Antibody variants against a Mesorhizobium DUF695 protein

The target was a DUF695 domain-containing protein from an unclassified Mesorhizobium, possibly just one domain of it. Its site spanned helices, strands and loops, combining a hydrophobic patch with polar and charged residues.

Target sequence: MEQAVIVYLLLSGDRFGTPQERQSIQVLEDQLHQAVSDAGVGEFDGDEFGGGRCTLYLYGPDAEKLFIAIEPVLKSSSAAVGGYVIKRFGAATDPNAKEVRVSWQTGLTSH

Starting antibody Fv: VH: QVQLVQSGAEVKKPGSSVKVSCKASGGDFDDHFISWVRQAPGQGLEYLGWIYPSFDVAKYNEKFKGRVTITADKSTSTAYMELSSLRSEDTAVYYCARGKDDDTSWGSLYYWGQGTMVTVSS VL: DVVMTQSPLSLPVTLGQPASISCRSSQSLLDPVGFNHLYWFQQRPGQSPRRLIYKASNRASGVPDRFSGSGSGTDFTLKISRVEAEDVGVYYCMQDFEMPVTFGQGTKLEIK

In silico complex, binder last:
């Protein structure tokens, strides 16, 4: 029933990112929240910083619809450069839930 | 098909700066990571950072914080690495590198430039 | 930074015999979908590095099938089934799971 889109952002600097990176990520989070709310497809649930990455969690009944709603926001965000997305088609507790990776290069086009 | 051609060797004095160019041909420049790696004589490989030209976003190895600047000129398909406040231990061959078209990672370094020897001596 | 430790650092091998190089990372390189962010490079004398293996076990285009990569998590191995004279050089493992990219110290392969 519950599905997810998990966004992995790349950090530089220390393991928790620079102040500029954290600011850019806050802007991205606000935009993701707005996009999923406007589309009625789910919710933005929060972030985790550590290990040189920032992880963003989005949940809803349909991971594909979640991703479609946020894809334009990710493609226009400098904070998402070098990152990737996991679409999870099942509950976090389901070890057999299908997961699909969408990488930065395959998900972004300038032309 | 993709080629990365770097600028020529340089001899520099301590305290000066060097700027190495990396001209890309045979592929799309804007939507690929261009990385910089160096190798001191007889030593291993050391990563400096990358640039993604489409967004003009660069990330650096914190070891070089404040001394390295990576830029790109999309109109000439050329990336640049500038290292300032040079010391003798900065003597190295400097490489640019790019991933393959279908690579999904900023560090997959498939295409390499020929290298640029930078010598720092008094 | 992720520390990459290669073993051995010097590898004399008889022509036609197998060779094996170990790489250990200070943390797991395995991502949530099961890909290992580990690469192997060859650098022949006087040349730029050449990618041999990506994502731990995939041969890059044009790399002979005598080269193979294996391992997962923190322990990885590059194998050469039959060493040829052209294999002389230095071999590096590399990770791009965390910034900065880091390399192993290198393993110098020599024909004895």
């Amino acid at each position: 029933m519950e599905q997810a889109v998990i966004v992995y952002l790349l950090l530089s600097g220390d393991r928790f990112g620079t102040p500029q990176e954290r600011q850019s990520i806050q802007v991205l989070e606000d935009q993701l929240h707005q996009a999923v709310s406007d589309a009625g497809v789910g919710e933005f649930d929060g972030d985790e910083f550590g290990g040189g990455r920032c992880t963003l969690y989005l949940y809803g009944p349909d991971a594909e619809k979640l991703f479609i709603a946020i894809e334009p926001v990710l493609k226009s965000s400098s904070a998402a450069v070098g990152g990737y997305v996991i679409k999870r088609f099942g509950a976090a507790t389901d070890p057999n839930a299908k997961e699909v990776r969408v990488s930065w290069q395959t998900g972004l086009t300038s032309h | 098909q993709v080629q990365l051609v770097q600028s020529g060797a340089e001899v520099k004095k301590p305290g000066s700066s060097v700027k190495v160019s990396c001209k890309a041909s045979g592929g799309d420049f804007d939507d690929h990571f261009i990385s910089w790696v160096r190798q001191a004589p007889g030593q291993g490989l050391e990563y400096l950072g990358w640039i993604y030209p489409s967004f003009d976003v660069a990330k650096y190895n914190e070891k070089f914080k404040g001394r390295v600047t990576i830029t790109a000129d999309k109109s000439t398909s050329t990336a640049y690495m500038e290292l300032s406040s040079l010391r003798s231990e900065d003597t190295a061959v400097y490489y640019c590198a790019r991933g393959k078209d279908d690579d999904t990672s900023w560090g997959s370094l498939y295409y390499w430039g020929q290298g640029t020897m930078v010598t720092v001596s008094s | 930074d992720v520390v990459m430790t290669q073993s051995p650092l010097s590898l004399p091998v008889t022509l036609g015999q197998p060779a094996s190089i170990s790489c250990r990372s200070s943390q797991s390189l395995l991502d949530p979908v099961g890909f290992n962010h580990l690469y192997w490079f060859q650098q022949r004398p006087g040349q730029s590095p050449r990618r041999l293996i990506y994502k731990a076990s995939n041969r890059a285009s044009g790399v002979p099938d005598r080269f193979s990569g294996s391992g997962s998590g923190t322990d990885f191995t590059l194998k050469i089934s039959r060493v040829e004279a052209e294999d002389v050089g230095v071999y590096y493992c590399m990770q791009d799971f965390e910034m900065p990219v880091t390399f192993g110290q290198g393993t110098k392969l020599e024909i004895k």

Nothing was tested at the bench, and every structure and change in binding was a computed prediction. Residues were numbered sequentially along each chain. Each design was made from and compared with the best so far, called the baseline.

The first design changed F to G at heavy-chain position 33, where the ring had rested on target V81, G82 and Q105. What this did to predicted binding was reduce it greatly. No reliable pose emerged, suggesting that the ring had helped seat the antibody. The edit was dropped.

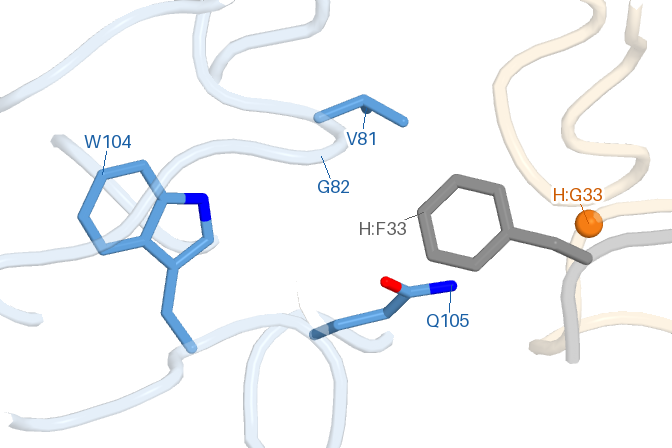
Heavy-chain F to G at position 33 near target V81, G82, W104 and Q105, with the old residue gray, the new orange and the target blue. These views use one predicted model apiece and draw its polar contacts as dashes; the discussion ignores those that don't recur across predictions.

The second design changed K to S at heavy-chain position 59. The lysine had touched target S12 and formed a salt bridge with target E21. Under this edit, modelled affinity fell steeply, so lysine stayed. The pose became uncertain, plausibly because a short, neutral serine could not replace the charge pair.

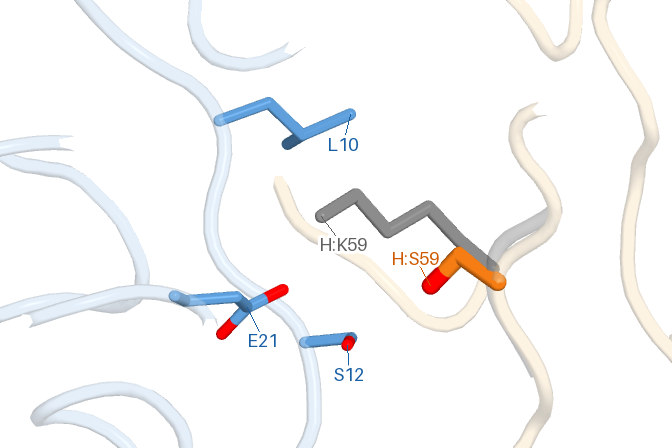
Heavy-chain K to S at position 59, overlaid on the baseline pose with target L10, S12 and E21.

Next came S to P at heavy-chain position 105, which had grazed target Q105. Here predicted binding suffered, and serine was kept. The variant could not be placed with confidence; proline may have restricted the loop beside heavy-chain W106, which lay against target L10 and G82.

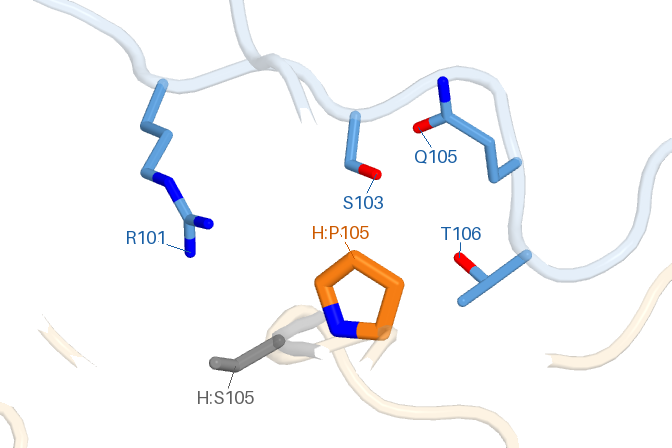
Heavy-chain S to P at position 105, with target R101, S103, Q105 and T106.

The fourth design changed S to V at heavy-chain position 54, which had no lasting target contact. Relative to the baseline, it was expected to bind about the same and was not adopted. Valine found no partner either, which probably explained the tolerance.

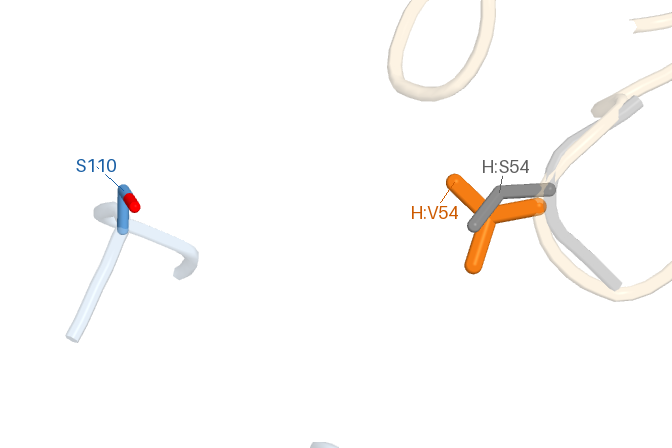
Heavy-chain S to V at position 54, with target S110.

The fifth design changed G to N at heavy-chain position 99, also without a steady partner. Its effect on computed binding was to improve it, making this the baseline. Asparagine made no stable target contact in this design, so contacts did not explain the gain.

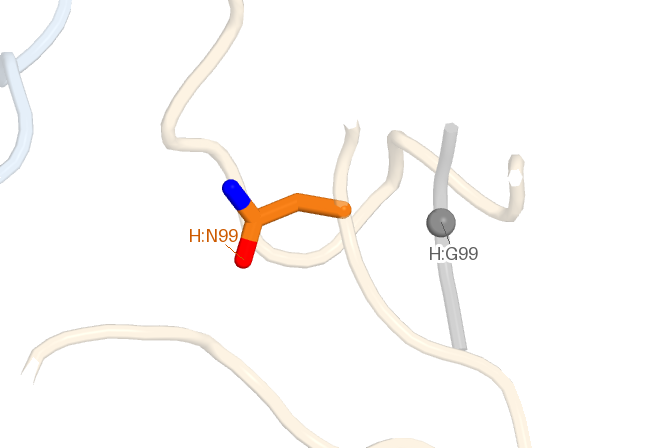
Heavy-chain G to N at position 99, with no target residue near enough to draw.

The sixth design changed F to I at heavy-chain position 33, then lying against target V81 and G82. Predicted affinity moved sharply downward, and phenylalanine stayed. No dependable pose was found, suggesting that a branched hydrophobic side chain could not stand in for the flat ring.

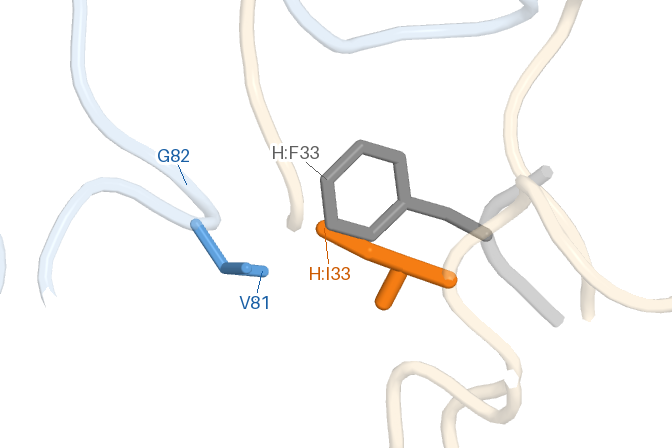
Heavy-chain F to I at position 33, with target V81 and G82.

The seventh design paired two light-chain edits, L to Q at position 30 and E to Q at position 98. The leucine had no regular target contact, and the glutamate only brushed target R53. With this pair, modelled binding improved, and both were carried forward. Light-chain Q98 hydrogen-bonded to the backbone of target G51, while light-chain Q30 remained unengaged. Light-chain P32 met target Y8, and light-chain V33 traded target V100 for I86. The new bond may have helped, but neither edit was tried alone.

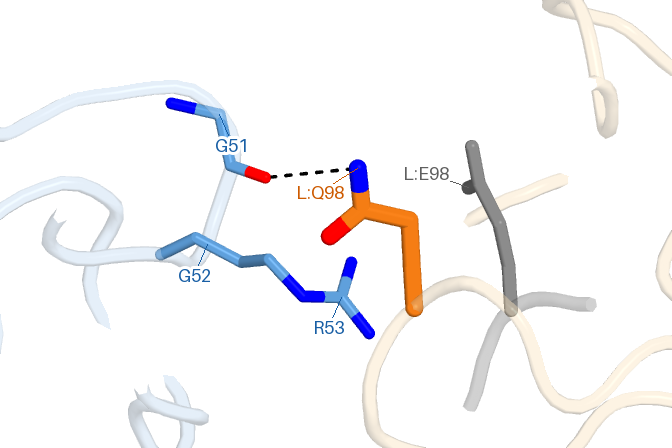
Light-chain E to Q at position 98, with target G51, G52 and R53.

Then came T to D at heavy-chain position 104, which had leaned on target S103. Relative to the baseline, this design was predicted to bind far better, and replaced it. The aspartate made backbone hydrogen bonds with target R101 and S103, while heavy-chain F33 and F55 gained contact with target W104. A negative charge near the arginine may have helped settle the loop, although no salt bridge appeared.

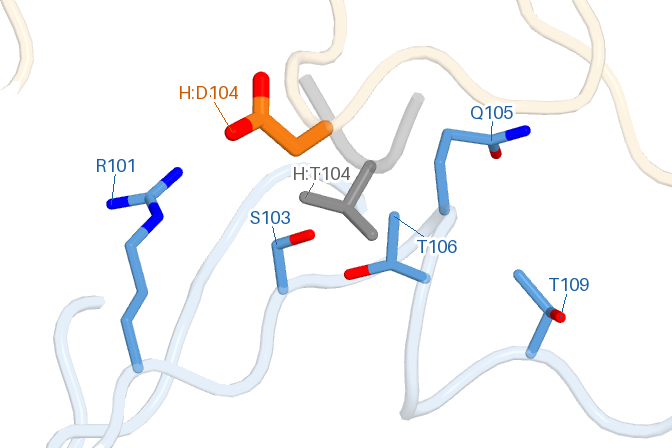
Heavy-chain T to D at position 104, with target R101, S103, Q105, T106 and T109.

The ninth design combined D to H at heavy-chain position 28, which lacked a steady partner, with Q to T at light-chain position 98, which had bonded to target G51. Together they did essentially nothing to predicted binding, and neither was kept. Histidine stayed unengaged, threonine only skimmed G51, and light-chain F97 lost its packing against target R53. New contacts perhaps compensated: heavy-chain K59 bonded to the backbone of target L10, and light-chain P32 reached target I86.

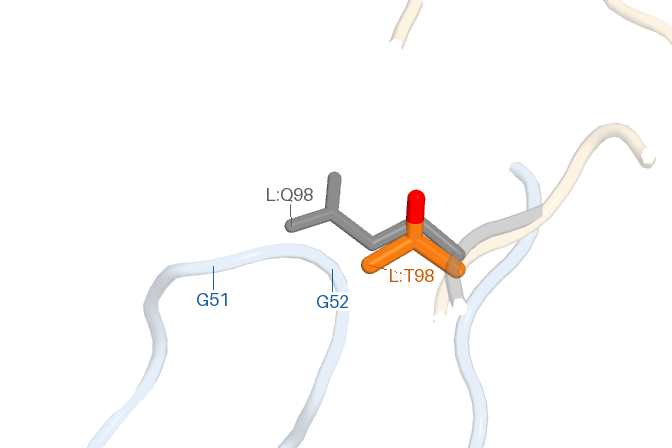
Light-chain Q to T at position 98, with target G51 and G52.

The tenth design changed P to W at light-chain position 32, which had sat against target Y8 and Y84. Under this edit, computed affinity dropped a long way, so proline remained. Tryptophan touched target Y84, I86 and R101, but heavy-chain D104 and light-chain V33 lost contacts with R101, and light-chain F97 lost packing with target R53. The bulky ring probably disturbed its neighbours.

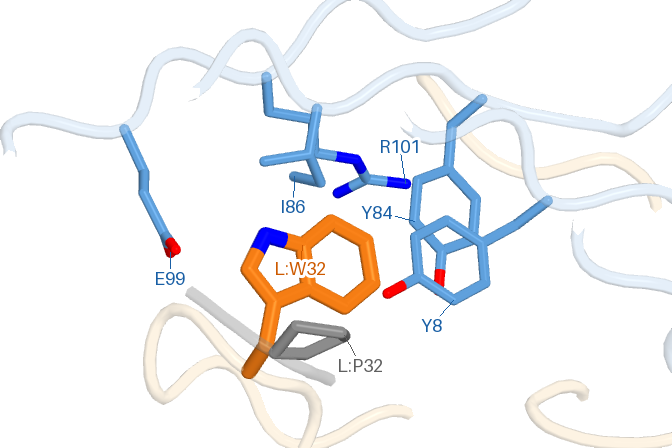
Light-chain P to W at position 32, with target Y8, Y84, I86, E99 and R101.

The next edit was F to L at heavy-chain position 33, whose ring by then touched target V81, G82, W104 and Q105. In this case predicted binding suffered, and the baseline stood. Leucine met target L108 instead, the pose shifted, and heavy-chain F55 left target W104. Like glycine and isoleucine, leucine apparently lacked the shape this patch favored.

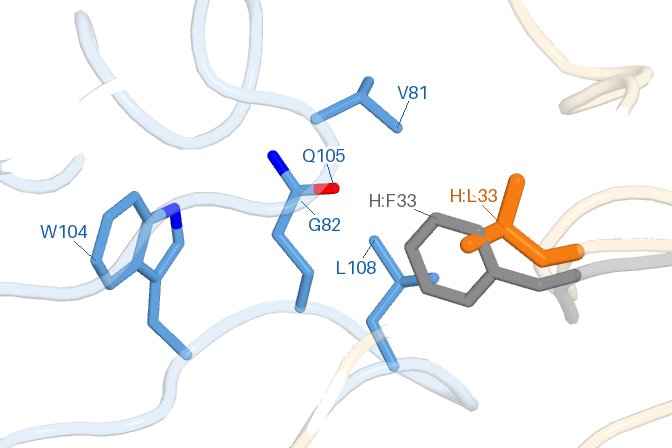
Heavy-chain F to L at position 33, with target V81, G82, W104, Q105 and L108.

The twelfth design changed D to E at light-chain position 31, a salt-bridge partner of target R101. It was expected to bind better than the baseline and took its place. Glutamate kept the bridge and also touched target Y84, probably through its extra carbon of reach. Heavy-chain D104 gained a hydrogen bond to target S103 and light-chain Q98 met target G52, though some packing was lost, including light-chain P32 against target Y84.

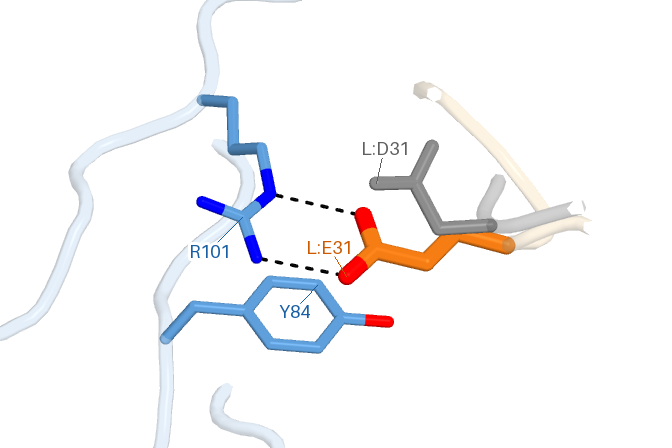
Light-chain D to E at position 31, with target Y84 and R101.

The thirteenth design changed N to Y at heavy-chain position 99, which by then hydrogen-bonded to target Q105. What tyrosine did to modelled binding was reduce it, so asparagine stayed. The ring rested on target T106 without that bond, and light-chain V33 and Q98 lost contacts. A modest polar side chain seemed to fit better than either glycine or a large ring.

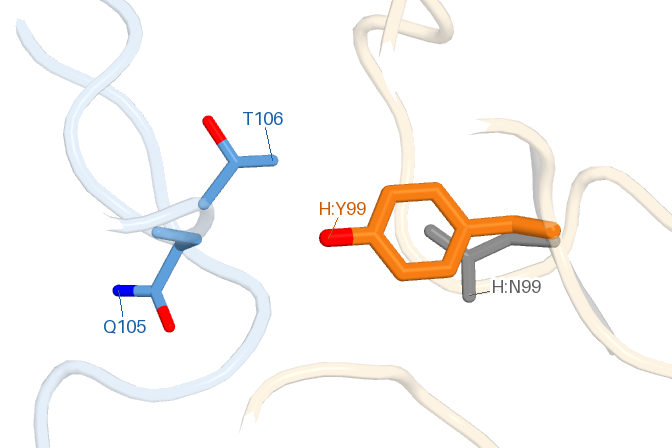
Heavy-chain N to Y at position 99, with target Q105 and T106.

Two heavy-chain edits followed together, D to Y at position 31 and K to M at position 100. The aspartate had hydrogen-bonded to target H111 and made a backbone bond with target Q105, which the lysine grazed. Under these edits, predicted affinity moved downward, and both were discarded. Tyrosine lay against target T109, and methionine brushed target T106. Losing the aspartate's bonds was a plausible cause, but the two effects could not be separated.

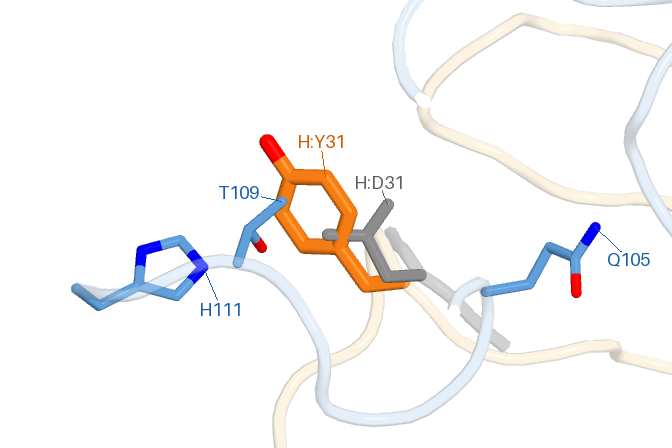
Heavy-chain D to Y at position 31, with target Q105, T109 and H111.

The fifteenth design changed H to N at heavy-chain position 32, in faint contact with target Q105. Computed binding was essentially unaffected, and histidine was retained. Asparagine hydrogen-bonded to Q105, perhaps gaining no more than it gave up in bonds to water.

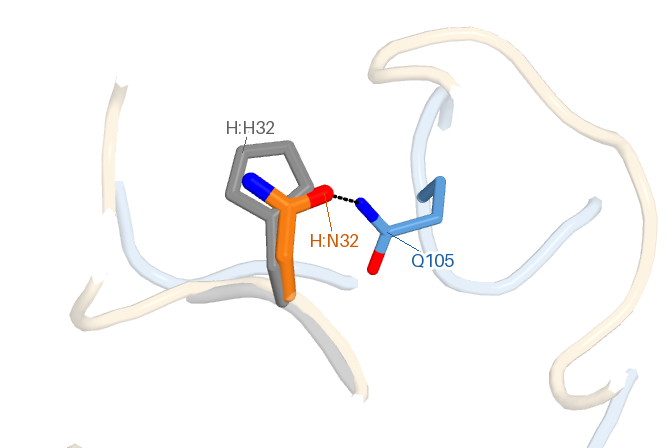
Heavy-chain H to N at position 32, with target Q105.

The sixteenth design changed D to S at heavy-chain position 104, which had bonded to target R101 and S103. Relative to the baseline, it was predicted to bind worse and was set aside. Serine kept the backbone bond with R101 but lost the contacts with S103. As with threonine, a neutral hydroxyl seemed a poor substitute for the carboxylate.

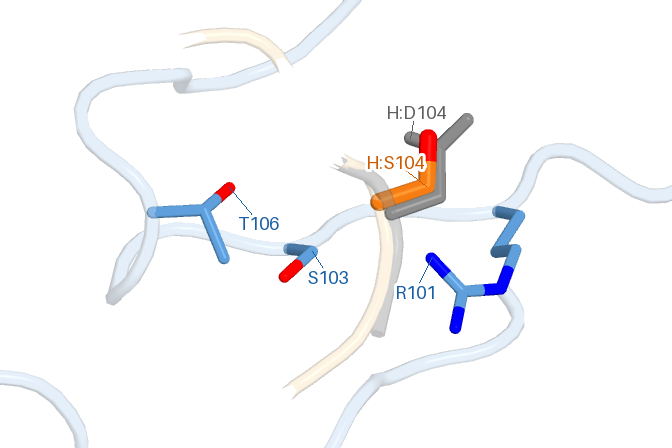
Heavy-chain D to S at position 104, with target R101, S103 and T106.

The twelfth design ranked best overall, with a confidently modelled interface and far better predicted binding than the start. It carried heavy-chain N99 and D104 and light-chain Q30, E31 and Q98.

Its sequence: VH: QVQLVQSGAEVKKPGSSVKVSCKASGGDFDDHFISWVRQAPGQGLEYLGWIYPSFDVAKYNEKFKGRVTITADKSTSTAYMELSSLRSEDTAVYYCARNKDDDDSWGSLYYWGQGTMVTVSS VL: DVVMTQSPLSLPVTLGQPASISCRSSQSLQEPVGFNHLYWFQQRPGQSPRRLIYKASNRASGVPDRFSGSGSGTDFTLKISRVEAEDVGVYYCMQDFQMPVTFGQGTKLEIK

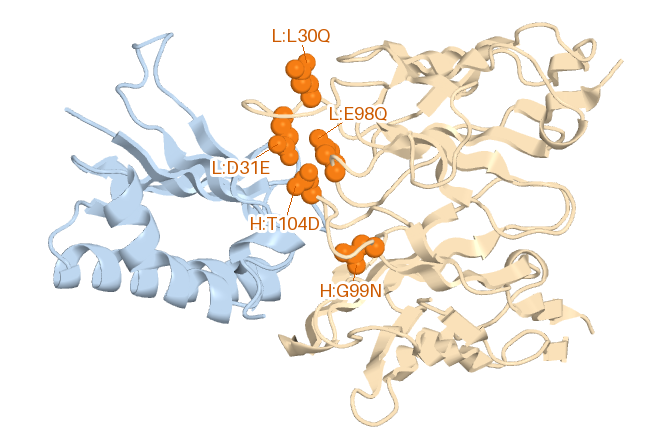
The final complex, with the target pale blue, the binder pale orange and side chains differing from the start as orange spheres.

The predictions favored an aromatic core of heavy-chain F33, W50, Y52, F55 and W106 over target L10, V81, G82 and W104, although only F33 was varied. Around it they favored a positive heavy-chain K59 for target E21, a long acidic light-chain E31 for target R101, and an acidic heavy-chain D104 by target R101 and S103. Amides suited heavy-chain position 99, facing target Q105, and less certainly light-chain position 98, facing target G51. They argued against glycine or aliphatic residues at heavy-chain position 33, serine at heavy-chain position 59, small hydroxyl residues at heavy-chain position 104, proline at heavy-chain position 105, and large rings at heavy-chain position 99 or light-chain position 32.